# Designing a minibinder for DNA polymerase III subunit chi

The binder covers a patch of helices, strands and loops on DNA polymerase III subunit chi from Alteromonas, where aromatic side chains and prolines lie beside acidic residues. All structures and binding outcomes here are computed, not measured.

Target sequence: MPQVVFYQLSAGDTSVASRASELIADAFANKQKISVLCDTQKQAEEVDEFLWQLPANRFVPHNLYGEGPQSGTPVEICWQPEQVARRQMVVNVGSGMVPSPNQHRQIIDFVPVDDEAKQAARVRYKNYQQAGCNMQFKKTA

Starting 78-residue binder: MSDVIVIPSKISNGKILLVRDRKNGQFHRIHQRLFPIQIWDEKKEEWRGFAGKNKEEFLKIAKEVEKEYNLDFIPYLN

In silico complex, binder last:
């Protein structure tokens, strides 16, 4: 059963992409291969640029889908569901449910501050739960 | 003489250069505006990151990277 963790963002968080980039760096430090799923290429580029700007002691090798080596780097950033490879972890920055959640060990998702985005997150939460995922909810520090 | 191909990434509208190392098929990645470099180190079997604080420091680092990894990408920077 995949574990799905929803992180609640606060008014002090700069963006979903920024908070996601921190969690991605932590997961890479723990030797996990990660897919990042965004809604749009522009959003994927935002995550890409946050990862490029990480300090040298938190370097994360990463690529946008279609830019990396054939086998990919440890972090591959996608903006279409069919681009998501079967990896241990998916970090979902987008508004839609991660497809086929059972293919992953862990899914990281977010509850944004905006009311419309919060409602979309509630729908994703319910859909993961109905798919049989183990749900967790965490408040970002 | 290095055996590489430098390709501006169409996905990023050329902000990222892809440097293909024909020896191992890996694409080293360089961000032309933020100045980080991602290199596959074949001997260590790991990705290595390099970055400068500004363009001047980036070019110094890039020259060292070119020498260490036998690459030739600096002429392709915009």
């Amino acid at each position: 059963m995949p574990q799905v963790v929803f992180y609640q963002l606060s008014a002090g968080d700069t963006s979903v992409a920024s908070r996601a980039s921190e969690l991605i760096a932590d997961a890479f430090a723990n030797k996990q291969k990660i897919s990042v799923l965004c809604d749009t290429q522009k959003q994927a580029e935002e995550v890409d640029e946050f990862l490029w700007q990480l300090p040298a002691n938190r370097f994360v090798p990463h690529n946008l889908y279609g830019e990396g080596p054939q086998s990919g780097t440890p972090v591959e950033i996608c903006w279409q569901p069919e681009q998501v490879a079967r990896r241990q972890m998916v970090v979902n920055v987008g508004s839609g449910m991660v497809p086929s959640p059972n293919q992953h060990r862990q899914i990281i998702d977010f509850v944004p501050v905006d009311d419309e985005a919060k409602q979309a997150a509630r729908v994703r939460y319910k859909n993961y739960q109905q798919a049989g995922c183990n749900m967790q909810f965490k408040k970002t520090a | 003489m290095s055996d590489v191909i430098v390709i501006p990434s169409k996905i990023s509208n050329g902000k990222i250069l892809l440097v293909r190392d024909r020896k191992n098929g890996q694409f080293h990645r360089i961000h032309q505006r933020l100045f980080p470099i991602q290199i596959w180190d074949e001997k260590k079997e790991e990705w290595r990151g390099f970055a400068g604080k500004n363009k001047e420091e980036f070019l110094k680092i890039a020259k060292e990277v070119e020498k260490e990894y036998n690459l030739d990408f600096i002429p392709y920077l915009n």

Each round changes the template, the best binder so far, and is judged against it. Changed residues always belong to the binder.

## Round 1: Arg20Leu, His28Phe, Gln38His

Arg20 (strand 2) and His28 (strand 3) make no lasting target contact. Gln38 (strand 4) rests against target Trp52, Phe59 and Pro61 and hydrogen-bonds to His62. The predicted binding verdict is strongly favorable, and this variant becomes the template.

Leu20 meets target Pro69, while Phe28 makes no persistent contact. His38 keeps target Trp52 and Phe59 and bonds to the Val60 backbone. Binder Phe27 also settles against target Pro69 and Thr73. Better nonpolar packing on this loop may explain the gain, though no change is isolated.

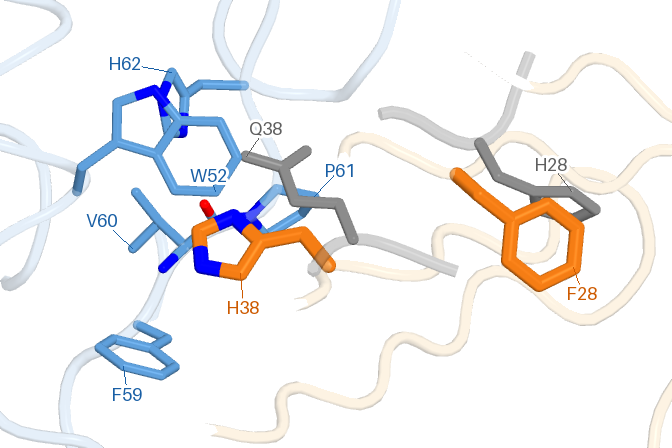
Gln38His and His28Phe with target Trp52, Phe59, Val60 and His62; old side chains are gray, new ones orange and target residues blue. Throughout, dashed lines are the polar contacts of just the one model drawn; the text goes by what most predictions agree on, which may be fewer bonds.

## Round 2: Phe27Ser, Arg29Asn, Gly49Met

On strand 3, Phe27 covers target Asn63, Gly68, Pro69 and Thr73, while Arg29 forms a salt bridge with Asp48 and touches Trp52 and His62. Gly49 (strand 5) grazes target Phe59. Think of these changes as a large predicted downgrade to binding.

No reliable complex emerges. Losing the ring, losing the charge and crowding the glycine site could each contribute.

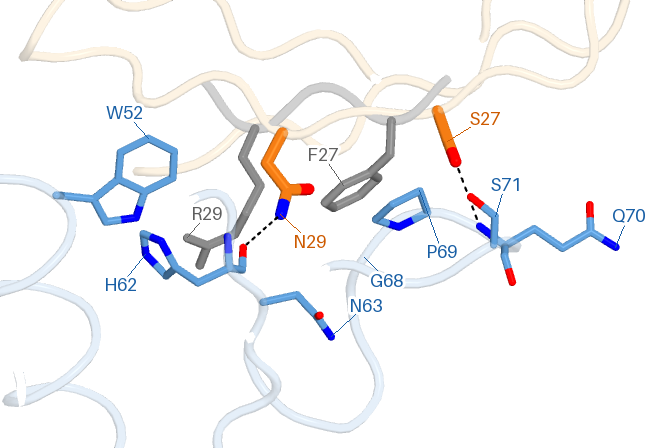
Arg29Asn and Phe27Ser with target Trp52, His62, Asn63 and Pro69.

## Round 3: Lys10Tyr, Glu42Asp, Ala51Val

In the loops, Lys10 makes a backbone hydrogen bond to target Glu67, and Glu42 brushes Pro69 and Ser71. Ala51 (strand 5) touches target Phe59. With these changes, predicted binding weakens sharply.

Tyr10 only grazes target Glu67, Asp42 skims Ser71 and Gly72, and Val51 keeps Phe59. The lost hydrogen bond is one plausible cause.

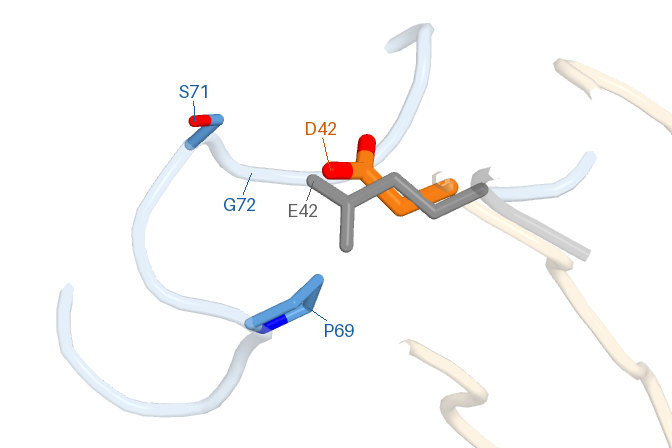
Glu42Asp with target Pro69, Ser71 and Gly72.

## Round 4: Leu20Arg, Trp40Tyr

Leu20 touches target Pro69, and Trp40 (strand 4) spans Pro61, Thr73 and Pro74. Carrying both changes, the binder is predicted to be severely impaired in binding.

Arg20 finds no stable partner, and Tyr40 shifts to target Pro69. Both changes probably reduce nonpolar coverage of the proline-rich loops.

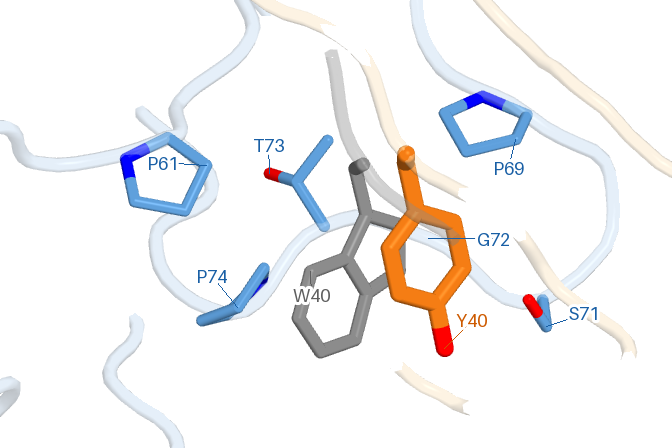
Trp40Tyr with target Pro61, Pro69, Thr73 and Pro74.

## Round 5: Leu18Ala, Phe27Ile, Glu42Tyr

Leu18 (strand 2) leans on target Glu67, Phe27 covers the Pro69 loop, and Glu42 lies at its edge. In this mutant, predicted target binding is greatly diminished.

The binder's placement becomes uncertain. Isoleucine may be a poor substitute for a flat ring, but the other changes could equally be responsible.

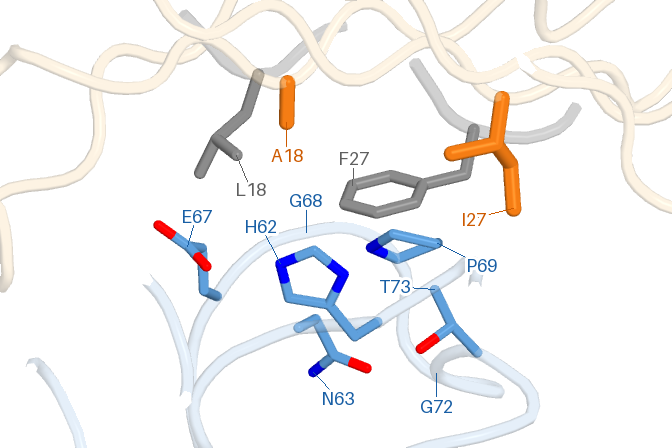
Phe27Ile and Leu18Ala with target Asn63, Glu67, Pro69 and Thr73.

## Round 6: Phe27Ile, Trp47Phe

Phe27 lies on the target's Pro69 loop, and Trp47 (strand 5) contacts target Phe28, Phe59 and Pro61. This variant is expected to bind far worse.

No dependable arrangement is found. Both replacements are hydrophobic, which suggests that size and shape also matter at one or both sites.

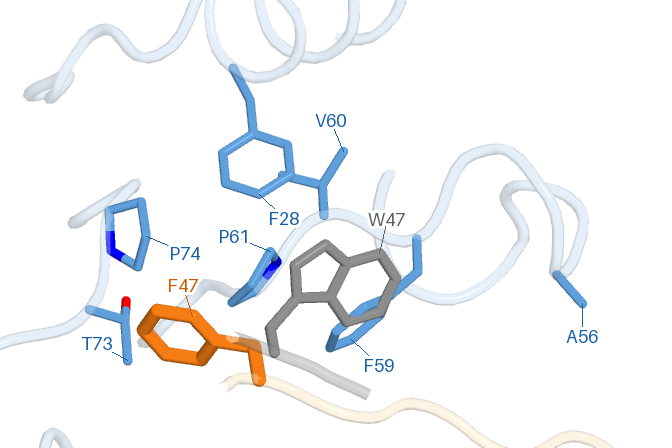
Trp47Phe with target Phe28, Phe59 and Pro61.

## Round 7: Arg29Glu, Phe50Gly

Arg29 pairs with target Asp48, while Phe50 (strand 5) lightly touches target Phe59. The computed binding verdict is strongly unfavorable.

The complex is poorly defined. Glutamate would probably repel target Asp48, and glycine may destabilize the strand.

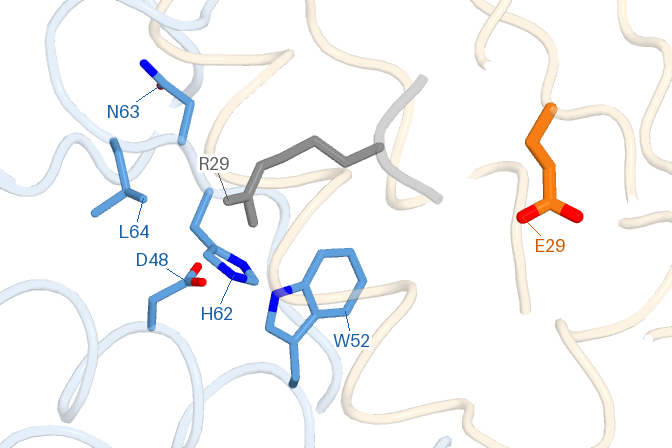
Arg29Glu, laid onto the earlier design's pose, with target Asp48, Trp52 and His62.

## Round 8: Gly49Thr

Gly49 makes only glancing contact with target Phe59. Think of Gly49Thr as a major downgrade to predicted binding.

This change alone leaves the binder without a convincing position. The slight original contact does not explain that, but round 2's methionine fits the inference that there is little room for a side chain here.

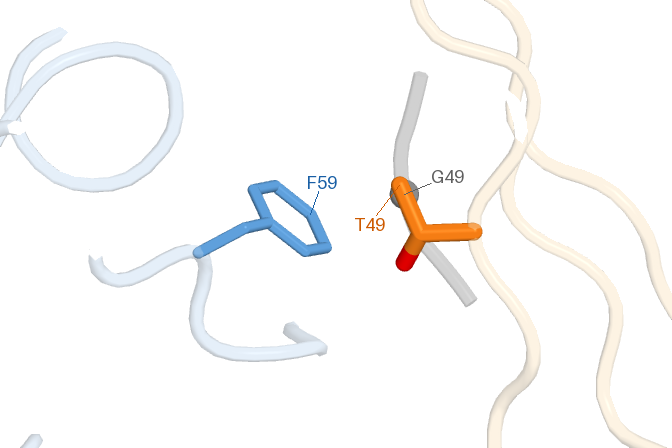
Gly49Thr with target Phe59.

## Round 9: Leu20Pro, Glu42Phe

Leu20 rests on target Pro69, and Glu42 skims Pro69 and Ser71. With this pair, modelled binding weakens greatly.

No trustworthy complex results. Proline lacks a backbone NH and may disrupt strand 2, obscuring the phenylalanine's effect.

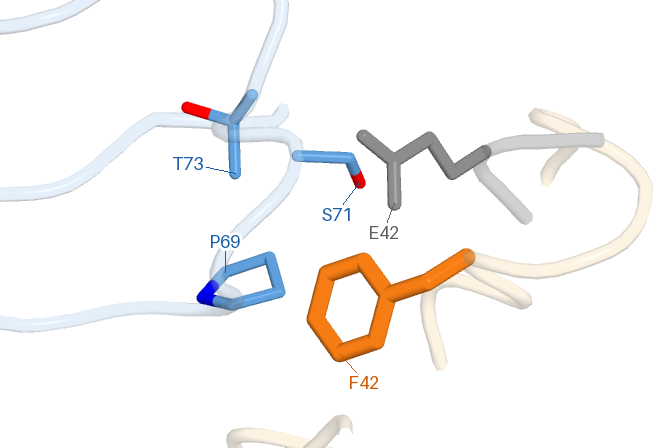
Glu42Phe with target Pro69, Ser71 and Thr73.

## Round 10: Leu20Arg, His38Gln

Leu20 contacts target Pro69; His38 touches Trp52 and Phe59 and bonds to the Val60 backbone. Carrying both reversions, the binder is much impaired in predicted binding.

Its position on the target is unresolved. Only binder Phe28 remains from round 1, so that gain apparently needs Leu20, His38 or both.

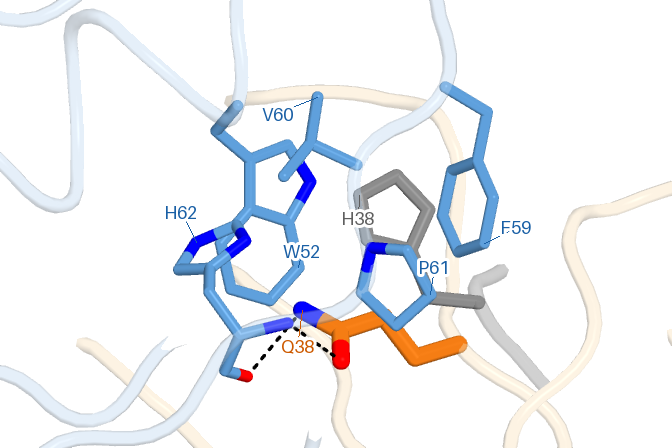
His38Gln with target Trp52, Phe59, Val60 and His62.

## Round 11: Glu42Met

Glu42 sits at the fringe of target Pro69 and Ser71. In this mutant, predicted target binding is enhanced, and it becomes the template.

Met42 packs against target Pro69. A flexible, nonpolar chain probably suits the proline ring better than a carboxylate does. Earlier aspartate and aromatic replacements came with other changes, so their own effects are unknown.

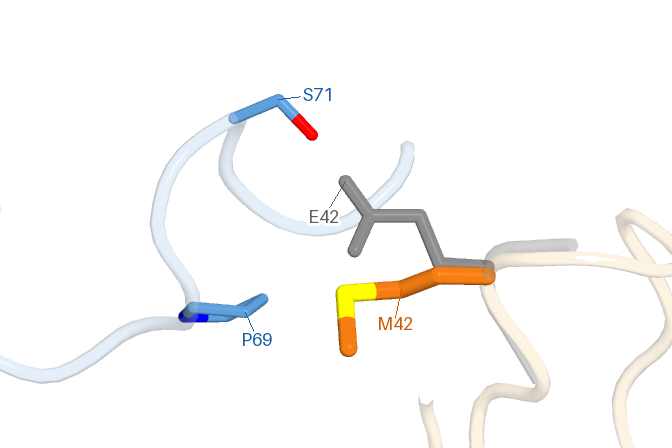
Glu42Met with target Pro69 and Ser71.

## Round 12: Gly25Lys, Pro36Gln

Gly25 (strand 3) has no regular target partner, while Pro36 (strand 4) touches target Trp52 and Phe59. This variant is predicted to bind better, and both changes enter the template.

Gln36 preserves that packing and adds a hydrogen bond to the target's Trp52 backbone. The bond is a plausible cause, although Lys25, which makes no lasting contact, could help indirectly.

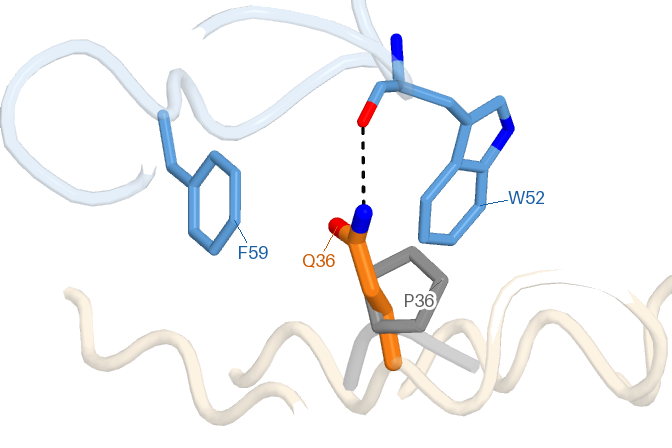
Pro36Gln with target Trp52 and Phe59.

## Round 13: Ile11Ala, Leu18Arg

Loop residue Ile11 nestles among target Gln41, Glu45, Leu64, Glu67 and Trp79, with a backbone hydrogen bond to Glu67. Leu18 also touches target Glu67. The modelled binding verdict is strongly unfavorable.

Ala11 retains only target Glu45, while Arg18 still meets Glu67. Alanine is probably too small to fill the site.

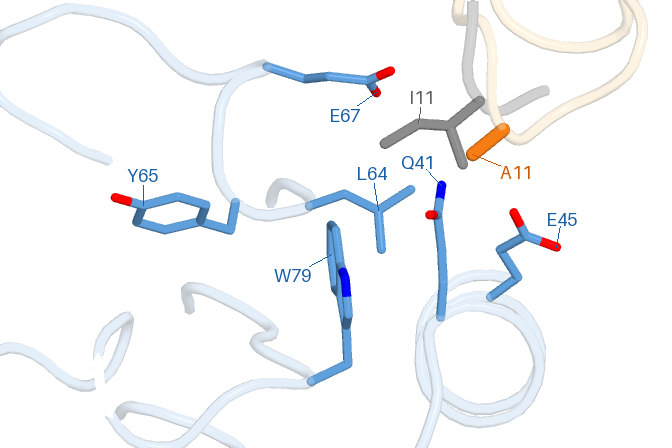
Ile11Ala with target Gln41, Glu45, Leu64, Glu67 and Trp79.

## Round 14: Ile11Ala, Ile16Val

Ile11 occupies the site by target Leu64 and Trp79, and Ile16 (strand 2) touches Trp52. Think of this pair as a steep downgrade to expected binding.

Val16 keeps target Trp52, but Ala11 again reaches only Glu45, and binder Lys15 loses its salt bridge to target Glu49. Suspicion of Ala11 grows.

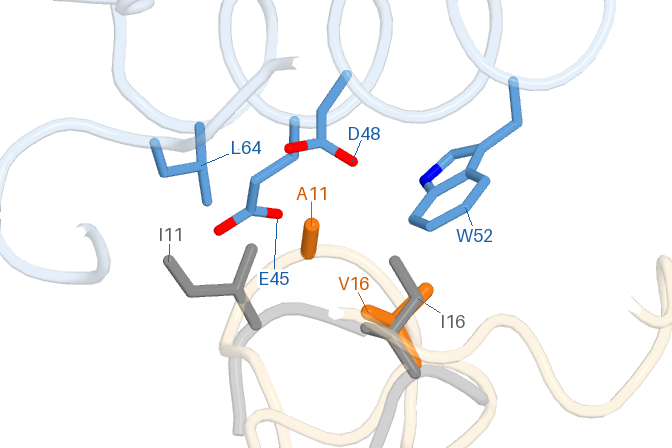
Ile11Ala and Ile16Val with target Glu45, Trp52 and Leu64, the old binder laid onto the new pose.

## Round 15: Ile7Glu, Ile11Ala, Leu18Arg

Ile7 (strand 1) makes no sustained target contact, Ile11 sits by target Leu64 and Trp79, and Leu18 adjoins Glu67. With these changes, computed binding weakens heavily.

Glu7 finds no partner, and Ala11 keeps only target Glu45. Arg18 gains a hydrogen bond to the target's Glu67 backbone, apparently too little to compensate.

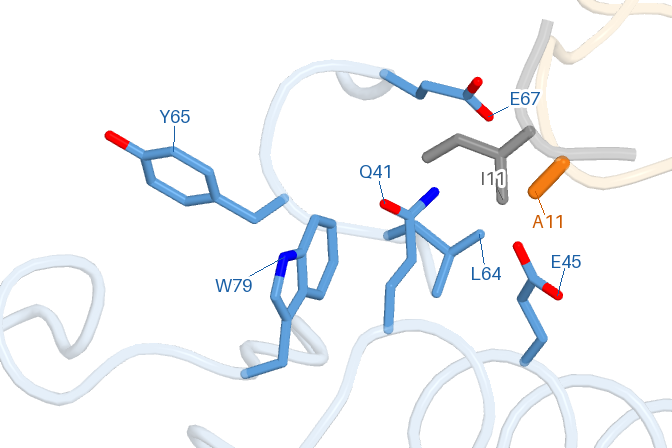
Ile11Ala with target Glu45, Leu64, Glu67 and Trp79.

## Round 16: Gln36Asn, Ala51Lys

Gln36 bonds to the target's Trp52 backbone and touches Trp52 and Phe59. Ala51 also meets target Phe59. Carrying both changes, the binder is impaired in predicted binding.

The shorter Asn36 keeps the bond but loses target Phe59, which Lys51 still touches. Reach at position 36 may matter, as may the new charge beside an aromatic ring.

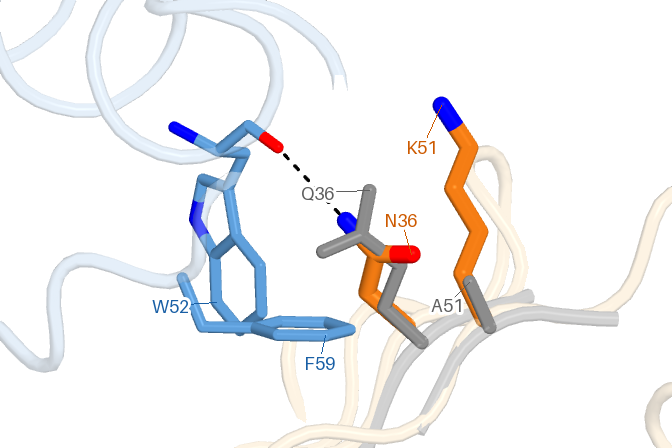
Gln36Asn and Ala51Lys with target Trp52 and Phe59.

## Round 17: Ile30Leu, Met42Asn

Ile30 (strand 3) grazes target Trp52, and Met42 rests on Pro69. In this mutant, predicted target binding is much diminished.

Leu30 remains peripheral, while Asn42 loses target Pro69. Binder Gln36 and Trp40 also shed contacts. A short polar residue seems ill suited to position 42, consistent with round 11, though Leu30 may contribute.

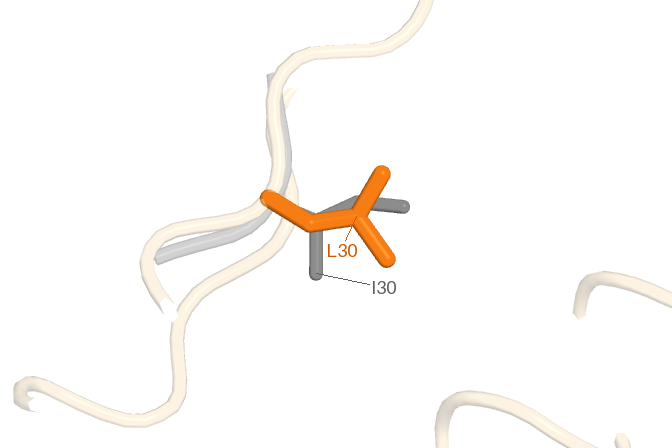
Ile30Leu, with no target residue close enough to be drawn.

## The final design

The best design comes from round 12 and carries Arg20Leu, Gly25Lys, His28Phe, Pro36Gln, Gln38His and Glu42Met. It is predicted to bind far better than the starting binder, through a confidently modelled interface.

Final sequence: MSDVIVIPSKISNGKILLVLDRKNKQFFRIHQRLFQIHIWDMKKEEWRGFAGKNKEEFLKIAKEVEKEYNLDFIPYLN

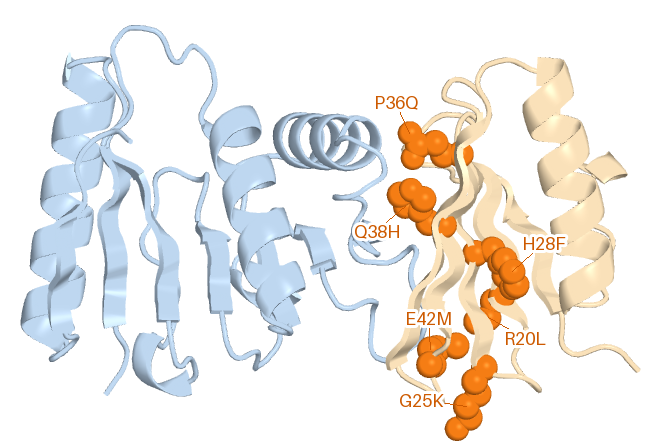
The final complex, with the target pale blue, the binder pale orange and side chains that differ from the start as orange spheres.

## What this target wants

The predictions favor nonpolar coverage of the target's proline-rich loops: binder Phe27 and Met42 at Pro69, and the broad rings of Trp40 and Trp47 around Pro61. They also favor keeping Leu20, although its own contact does not persist in the final model.

Against target Trp52 and Phe59, the preferred binder residues are His38 and Gln36, the latter combining packing with a hydrogen bond to the backbone. Near target Leu64 and Trp79, a bulky aliphatic residue such as Ile11 appears important. The acidic patch suits positive partners, with binder Arg29 at target Asp48 and binder Lys15 at target Glu49.

The predictions disfavor shrinking binder residues 11, 27, 40 or 47, removing the positive charge at 29, placing proline at 20, putting short polar residues at 42, or enlarging Gly49. Only Glu42Met and Gly49Thr are tested alone, so the other preferences remain inferences from contacts and combined changes.